Biochemist: What surface does this nanobody cover? The target is a periplasmic or secreted lipoprotein, or possibly one domain of it.

Target sequence: MRLPRNLSGQRLIYLLKIFGYQVTRQTGSHIRLTTLEMGEHHMTIPQHNALRVGTLSVILTDVAQHFQMSKEEVIEQLFKDEP

Starting nanobody: EVQLVESGGGLVQPGGSLRLSCAASGFTFRYYFMSWVRQAPGKGLEWIGRILPLGFTRYNPSLKSLVTISRDNSKNTLYLQMNSLRAEDTATYYCAREDLNNQGVVEYSFDGIDYWGQGTTVTVSS

Predicted starting complex, target first:
Amino acid sequence: MRLPRNLSGQRLIYLLKIFGYQVTRQTGSHIRLTTLEMGEHHMTIPQHNALRVGTLSVILTDVAQHFQMSKEEVIEQLFKDEP
Amino acid sequence: EVQLVESGGGLVQPGGSLRLSCAASGFTFRYYFMSWVRQAPGKGLEWIGRILPLGFTRYNPSLKSLVTISRDNSKNTLYLQMNSLRAEDTATYYCAREDLNNQGVVEYSFDGIDYWGQGTTVTVSS
Repeated sequence: MRLPRNLSGQRLIYLLKIFGYQVTRQTGSHIRLTTLEMGEHHMTIPQHNALRVGTLSVILTDVAQHFQMSKEEVIEQLFKDEP
Repeated sequence: EVQLVESGGGLVQPGGSLRLSCAASGFTFRYYFMSWVRQAPGKGLEWIGRILPLGFTRYNPSLKSLVTISRDNSKNTLYLQMNSLRAEDTATYYCAREDLNNQGVVEYSFDGIDYWGQGTTVTVSS
């Protein structure tokens, strides 16, 4: 499954709620997310109207590592309802 | 409108097992953390556990050995399996949906719940 183009930072933040990520800090154009599921984990999402594919890929790898999933599984779960 | 409808309650003997179901409608079930909460007669609410969209679970430590929560996202159904039931497990059992903007924030809490089912009653008695 290919990564979506033009995915906004806000849309990604919404989708990441299925892993229990919630906003815990906002600093300018960046939002810090925290989940307590499978242990405490933090990451930062740029508030861009369209995330670059490389940035998105790094975020998804980080999620996958924390939840002990493949990156492909994370992509499938996050984006199966996306156009 | 959001609806959560529990079923499967009833009378069961001590040591017995019971599976409760919760049929969900009116929202995109697969995006939400779901919880089970119970209330014994004359007592306060007791959080049982939660299950994430992808099946990861967390349980109240005092109930962990007695319960298993599962879900079927294709059927919009939440389940609670209870084993080795005791008289103190007599309670009304509630299916609950966590607020999407608060889910995962507070451990062992039902303060983040935004919708409750009507409950199904389990009675453990000889």

Structural biologist: It covers a patch of helices, strands and loops, where target residues I18, F19 and F67 offer hydrophobic surface and K17, Q22, E37 and D81 offer polar groups. Numbering is sequential along each chain, without an antibody scheme. All structures and binding effects here are computed, not measured.

Biochemist: What does Q103->P do in the binder's CDR3?

Structural biologist: Predicted binding is weaker. Q103 hydrogen-bonds to the backbone of target K17 and has a backbone hydrogen bond with target Q22, whereas the mutant cannot be placed reliably. Proline lacks both a side-chain amide and a backbone NH, which may explain the loss.

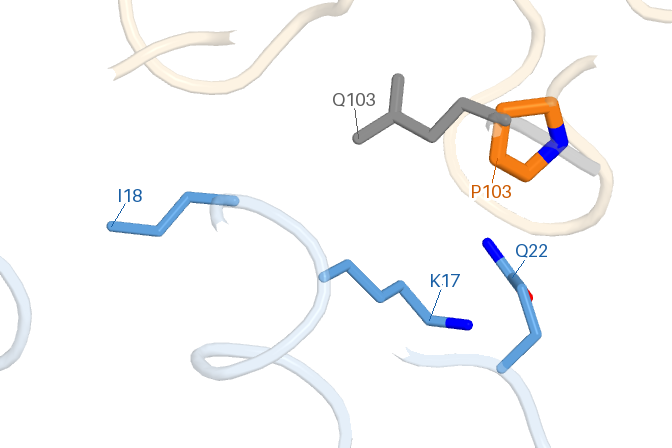
Q103->P overlaid on the earlier pose, with the old side chain gray, the new one orange and target K17, I18 and Q22 blue. The close-ups each come from a single predicted structure, whose polar contacts are dashed; only those that persist from model to model count as bonds in the text.

Biochemist: And next door, N102->Y?

Structural biologist: This mutant is less likely to bind, by the model. N102 only grazes target Q22, and with tyrosine the binding arrangement becomes uncertain. So faint a contact does not explain why.

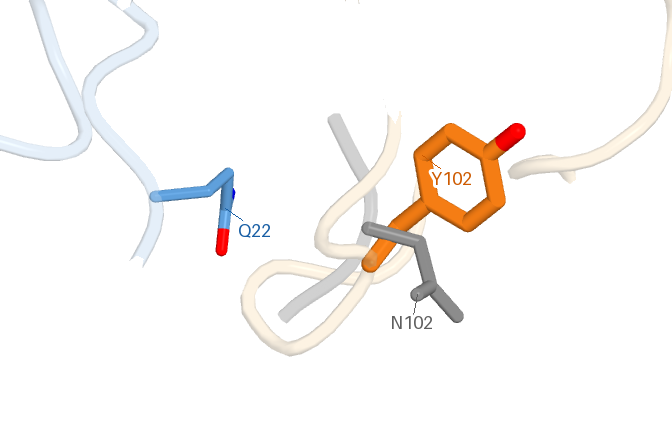
N102->Y overlaid on the earlier pose, beside target Q22.

Biochemist: What about Y31->K in CDR1?

Structural biologist: It is predicted to impair binding. Y31 rests against target I18, while the mutant has no dependable placement. A charged side chain probably suits that hydrophobic helix surface poorly.

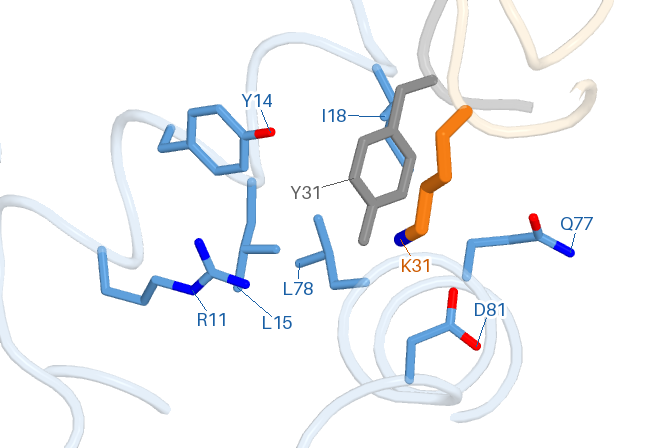
Y31->K with target residues including Y14, L15 and I18.

Biochemist: How does L54->P in CDR2 fare?

Structural biologist: Predicted affinity is higher, and this becomes the baseline. Leucine contacts target F19, M69 and Q77; proline keeps F19 and Q77. Elsewhere, binder Y31 gains a hydrogen bond to target R11 and packing on L15, and binder N101 bonds to target K17. Binder R30 is no longer close to the like charge of target K80, though binder V105 loses target Q22. Proline may stiffen the loop and reseat the nanobody.

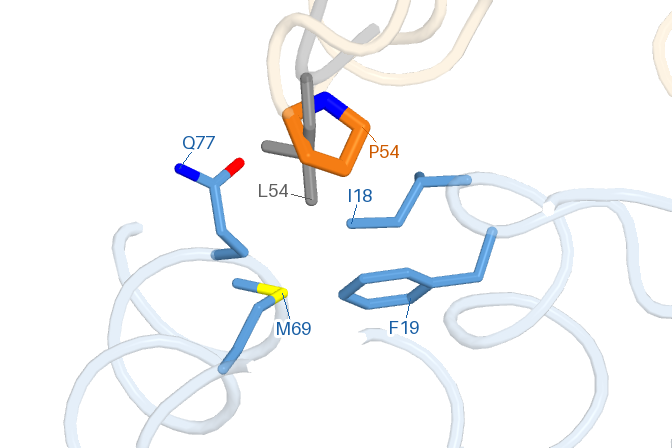
L54->P with target I18, F19, M69 and Q77.

Biochemist: With that proline in place, what does N102->Q do?

Structural biologist: Predicted binding is about the same, so N102 stays. Either amide merely brushes target Q22, and a new salt bridge from binder R58 to target E37 brings no evident benefit.

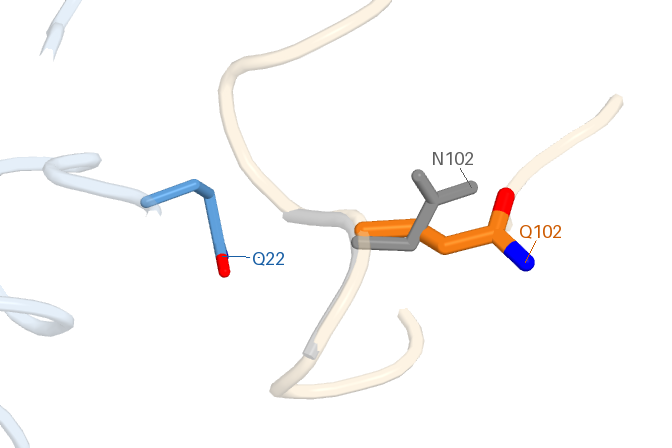
N102->Q beside target Q22.

Biochemist: And F33->M in CDR1?

Structural biologist: Predicted binding is much weaker. The ring lies against target G20 and E37, whereas methionine hardly reaches target K17 and G20. Binder Y31 also loses much of its hold on the helix. Glycine leaves the backbone exposed, and a flat ring probably covers it better than a flexible chain.

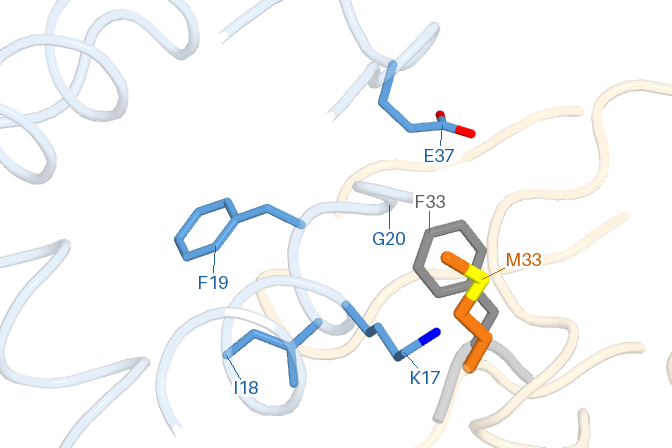
F33->M with target K17, I18, F19, G20 and E37.

Biochemist: What happens with an acid, Y31->D?

Structural biologist: The mutation is predicted to weaken binding. In this baseline, Y31 bonds to target R11 and packs against Y14, L15 and I18. Aspartate offers only a hydrogen bond to target Y14, apparently a poor exchange for that hydrophobic cover.

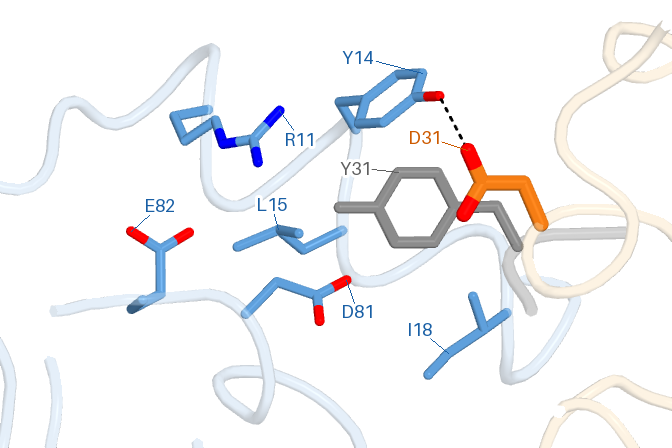
Y31->D with target residues including R11, Y14, L15 and I18.

Biochemist: And its neighbour, R30->L?

Structural biologist: Modelled affinity is lower. Leucine still touches target K80 but gives up arginine's packing and salt bridge with target D81, and binder Y31 loses its bond to target R11. The missing charge pair is the likely cause.

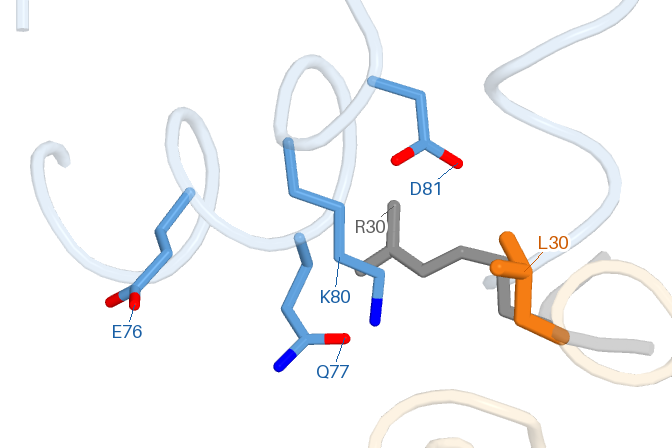
R30->L with target E76, Q77, K80 and D81.

Biochemist: How about a branched side chain, F33->I?

Structural biologist: By the model, this mutant is far less likely to bind. Packing on target G20 and E37 gives way to a glancing contact with K17, and binder Q103 loses its bond to that lysine's backbone. Hydrophobicity alone seems unable to replace the ring.

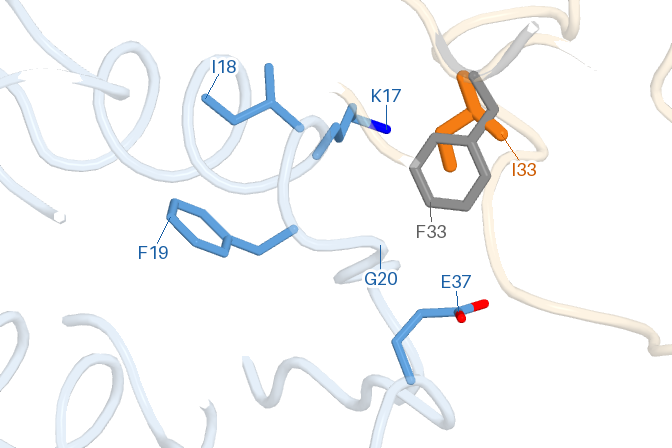
F33->I with target K17, I18, F19, G20 and E37.

Biochemist: What does N101->H do in CDR3?

Structural biologist: It is predicted to impair binding. Asparagine hydrogen-bonds to target K17, while histidine only skims target Q22. Binder F33 also loses target E37, and binder L100 loses target Y14. The compact amide may be better placed to meet the lysine.

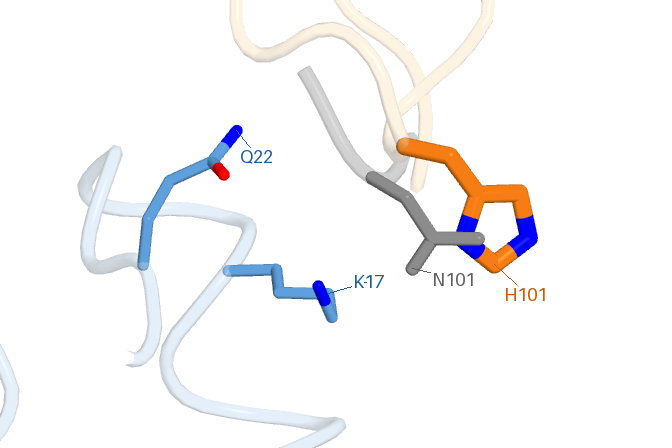
N101->H with target K17 and Q22.

Biochemist: Back in CDR1, what about Y31->L?

Structural biologist: Predicted affinity is essentially unchanged, and the baseline keeps tyrosine. Leucine still packs against target Y14 and I18, without the R11 bond or L15 contact. Taken with the lysine and aspartate mutants, this suggests that hydrophobic packing matters most here.

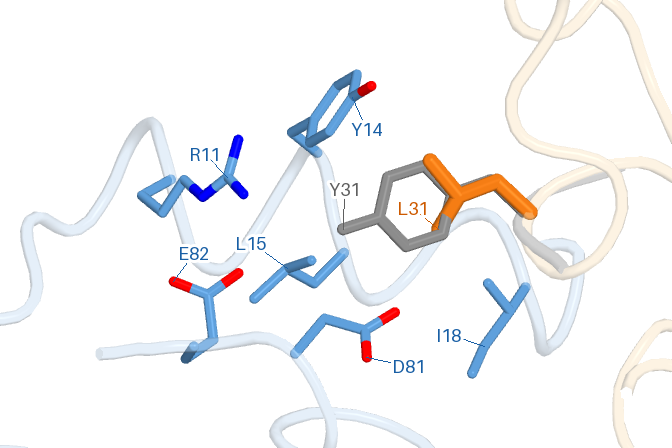
Y31->L with target residues including R11, Y14, L15 and I18.

Biochemist: And R50->K in CDR2?

Structural biologist: It is predicted to strengthen binding and joins P54 in the baseline. Both side chains form a salt bridge with target E37, but now binder F33 reaches target F19, binder V105 regains target Q22, and binder G104 bonds backbone to backbone with target L36. Binder Y31 loses its bond to target R11. The smaller lysine may let the surfaces settle together better.

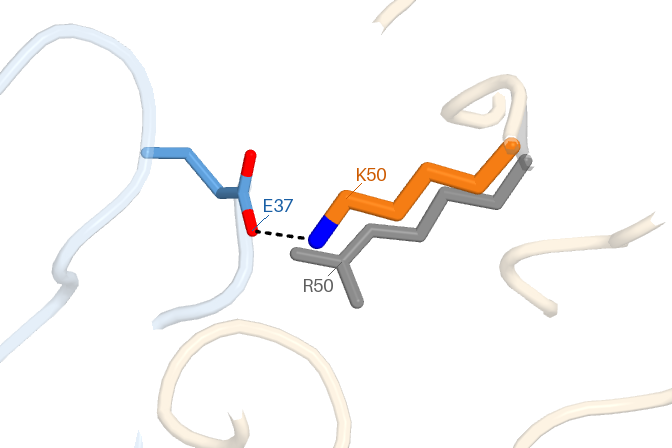
R50->K beside target E37.

Biochemist: From there, how does R30->V compare?

Structural biologist: Predicted binding is weaker. The salt bridge to target D81 disappears, and valine makes only marginal contact with target I18 and D81. Like leucine, it has no charge to offer the acid.

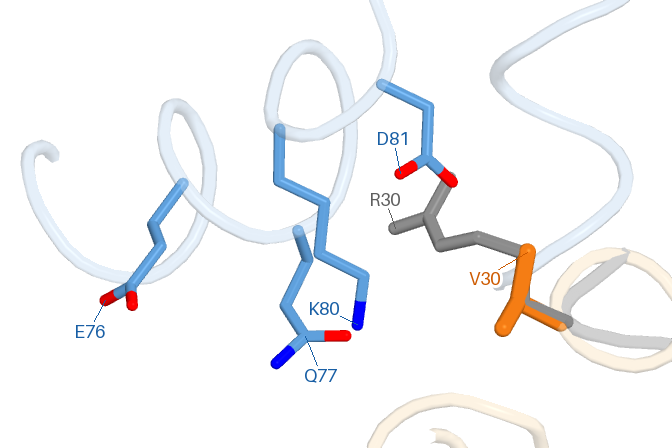
R30->V with target E76, Q77, K80 and D81.

Biochemist: What about L100->R in CDR3?

Structural biologist: Computed affinity is lower. Arginine keeps leucine's packing on target Y14 and K17 and its backbone bond with Q22, even adding a bond to the Y14 backbone. However, binder Y31, F33 and G104 lose target I18, F19 and L36, respectively, so accommodating it may disturb the wider interface.

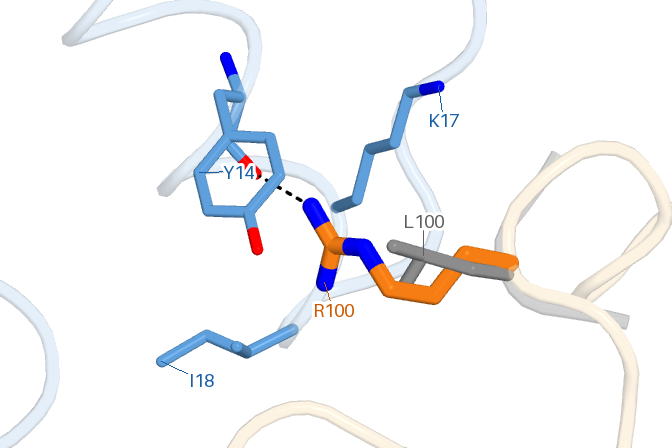
L100->R with target Y14, K17 and I18.

Biochemist: And L52->M in CDR2?

Structural biologist: Predicted binding hardly changes, so leucine remains. Methionine keeps the contact with target E37 and extends to F19 and F67, but touching more residues brings no clear advantage.

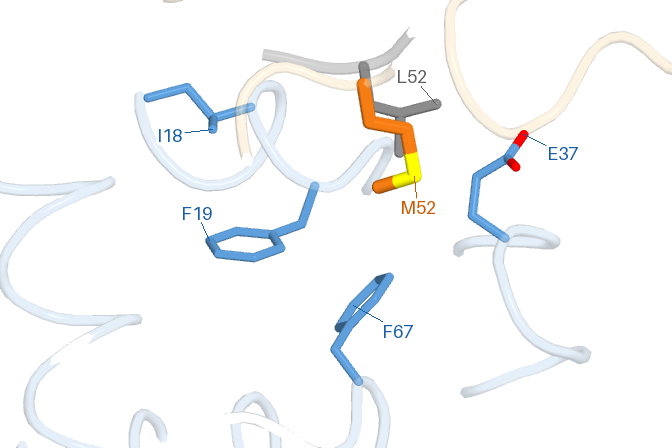
L52->M with target I18, F19, E37 and F67.

Biochemist: What comes of K50->Q?

Structural biologist: Predicted affinity is much lower. Glutamine loses the salt bridge to target E37 and finds no lasting partner, while binder F33 slips off target F19 and E37. Binder R58 pairs with that glutamate instead, without rescuing the mutant, which suggests the charge belongs specifically at position 50.

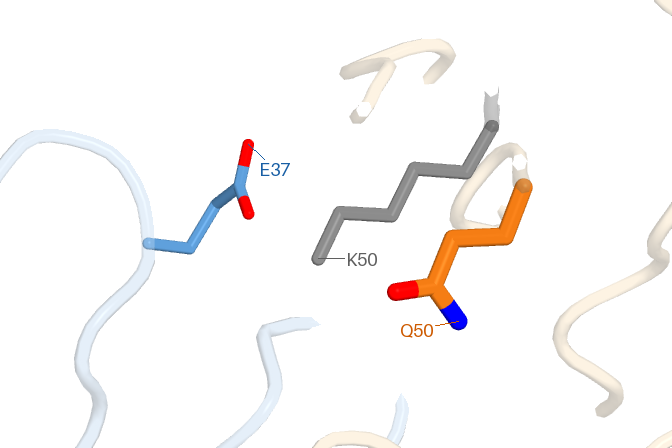
K50->Q beside target E37.

Biochemist: How does L100->S turn out?

Structural biologist: It is expected to weaken binding. Serine retains the backbone bond with target Q22 but loses the packing on target Y14 and K17. It is probably too small to cover the ring and the lysine's hydrocarbon stem.

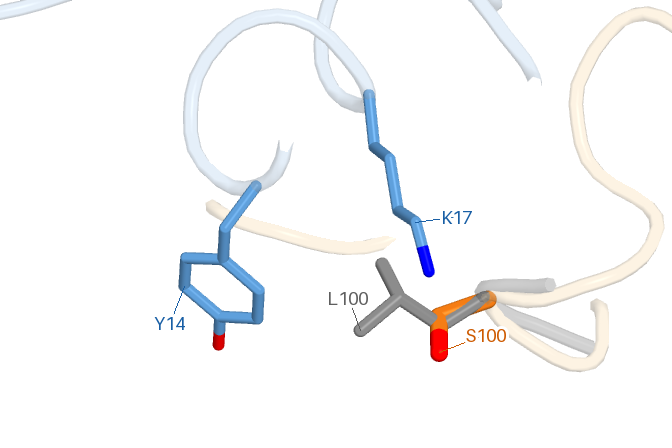
L100->S with target Y14 and K17.

Biochemist: And N102->R?

Structural biologist: This mutation is predicted to improve binding and enters the baseline. Arginine, like asparagine, scarcely meets target Q22, and nothing else changes, so the contacts leave the gain unexplained.

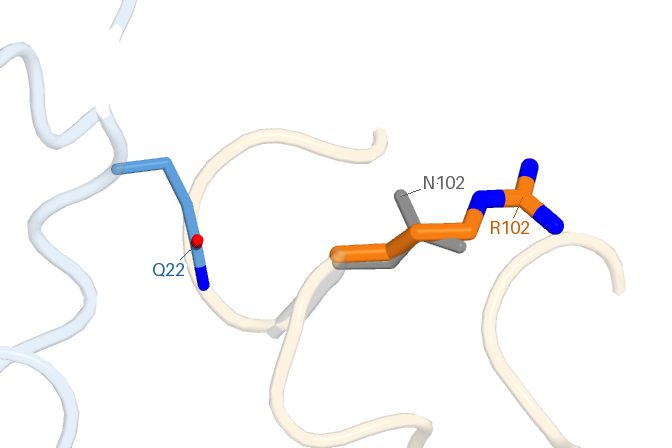
N102->R beside target Q22.

Biochemist: What does G104->R do in the same loop?

Structural biologist: Modelled binding is far weaker. Glycine's backbone bond with target L36 dwindles to a light touch, and binder Q103 loses its bonds to target K17 and Q22. The loop probably needs glycine's small size or flexibility to lie against the target.

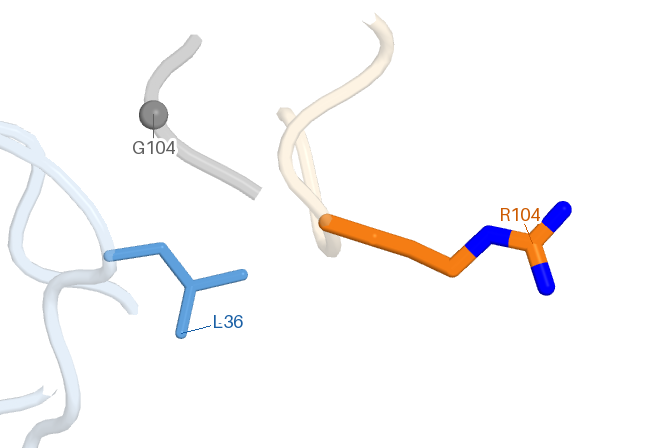
G104->R beside target L36, with the old binder overlaid on the new pose.

Biochemist: Which design ranks highest overall?

Structural biologist: The one carrying L54->P, R50->K and N102->R. Its predicted binding is far stronger than the starting nanobody's, and its interface is modelled with confidence.

Its sequence is: EVQLVESGGGLVQPGGSLRLSCAASGFTFRYYFMSWVRQAPGKGLEWIGKILPPGFTRYNPSLKSLVTISRDNSKNTLYLQMNSLRAEDTATYYCAREDLNRQGVVEYSFDGIDYWGQGTTVTVSS

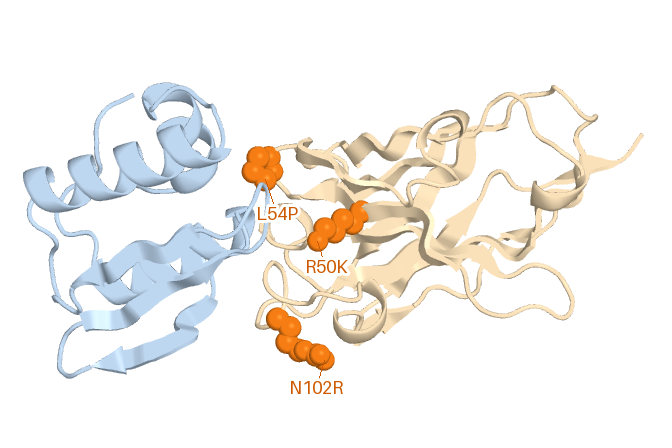
The final complex, with the target pale blue, the binder pale orange and side chains that differ from the start as orange spheres.

Biochemist: So what does this target want from a binder?

Structural biologist: The predictions favor positive charges facing its acids: binder R30 for target D81, and lysine over arginine at binder position 50 for target E37. For packing, they favor the ring of binder F33 over target G20, tyrosine or leucine at binder position 31 against target Y14 and I18, binder P54 on target F19 and Q77, and binder L100 on target Y14 and K17.

In CDR3, they favor N101, Q103 and G104, which together hydrogen-bond to target K17, Q22 and L36, plus R102 for unclear reasons. They disfavor charge at binder position 31, leucine or valine at 30, serine or arginine at 100, histidine at 101, tyrosine at 102 and proline at 103. The largest predicted losses come from removing the ring at 33, the charge at 50 or the glycine at 104.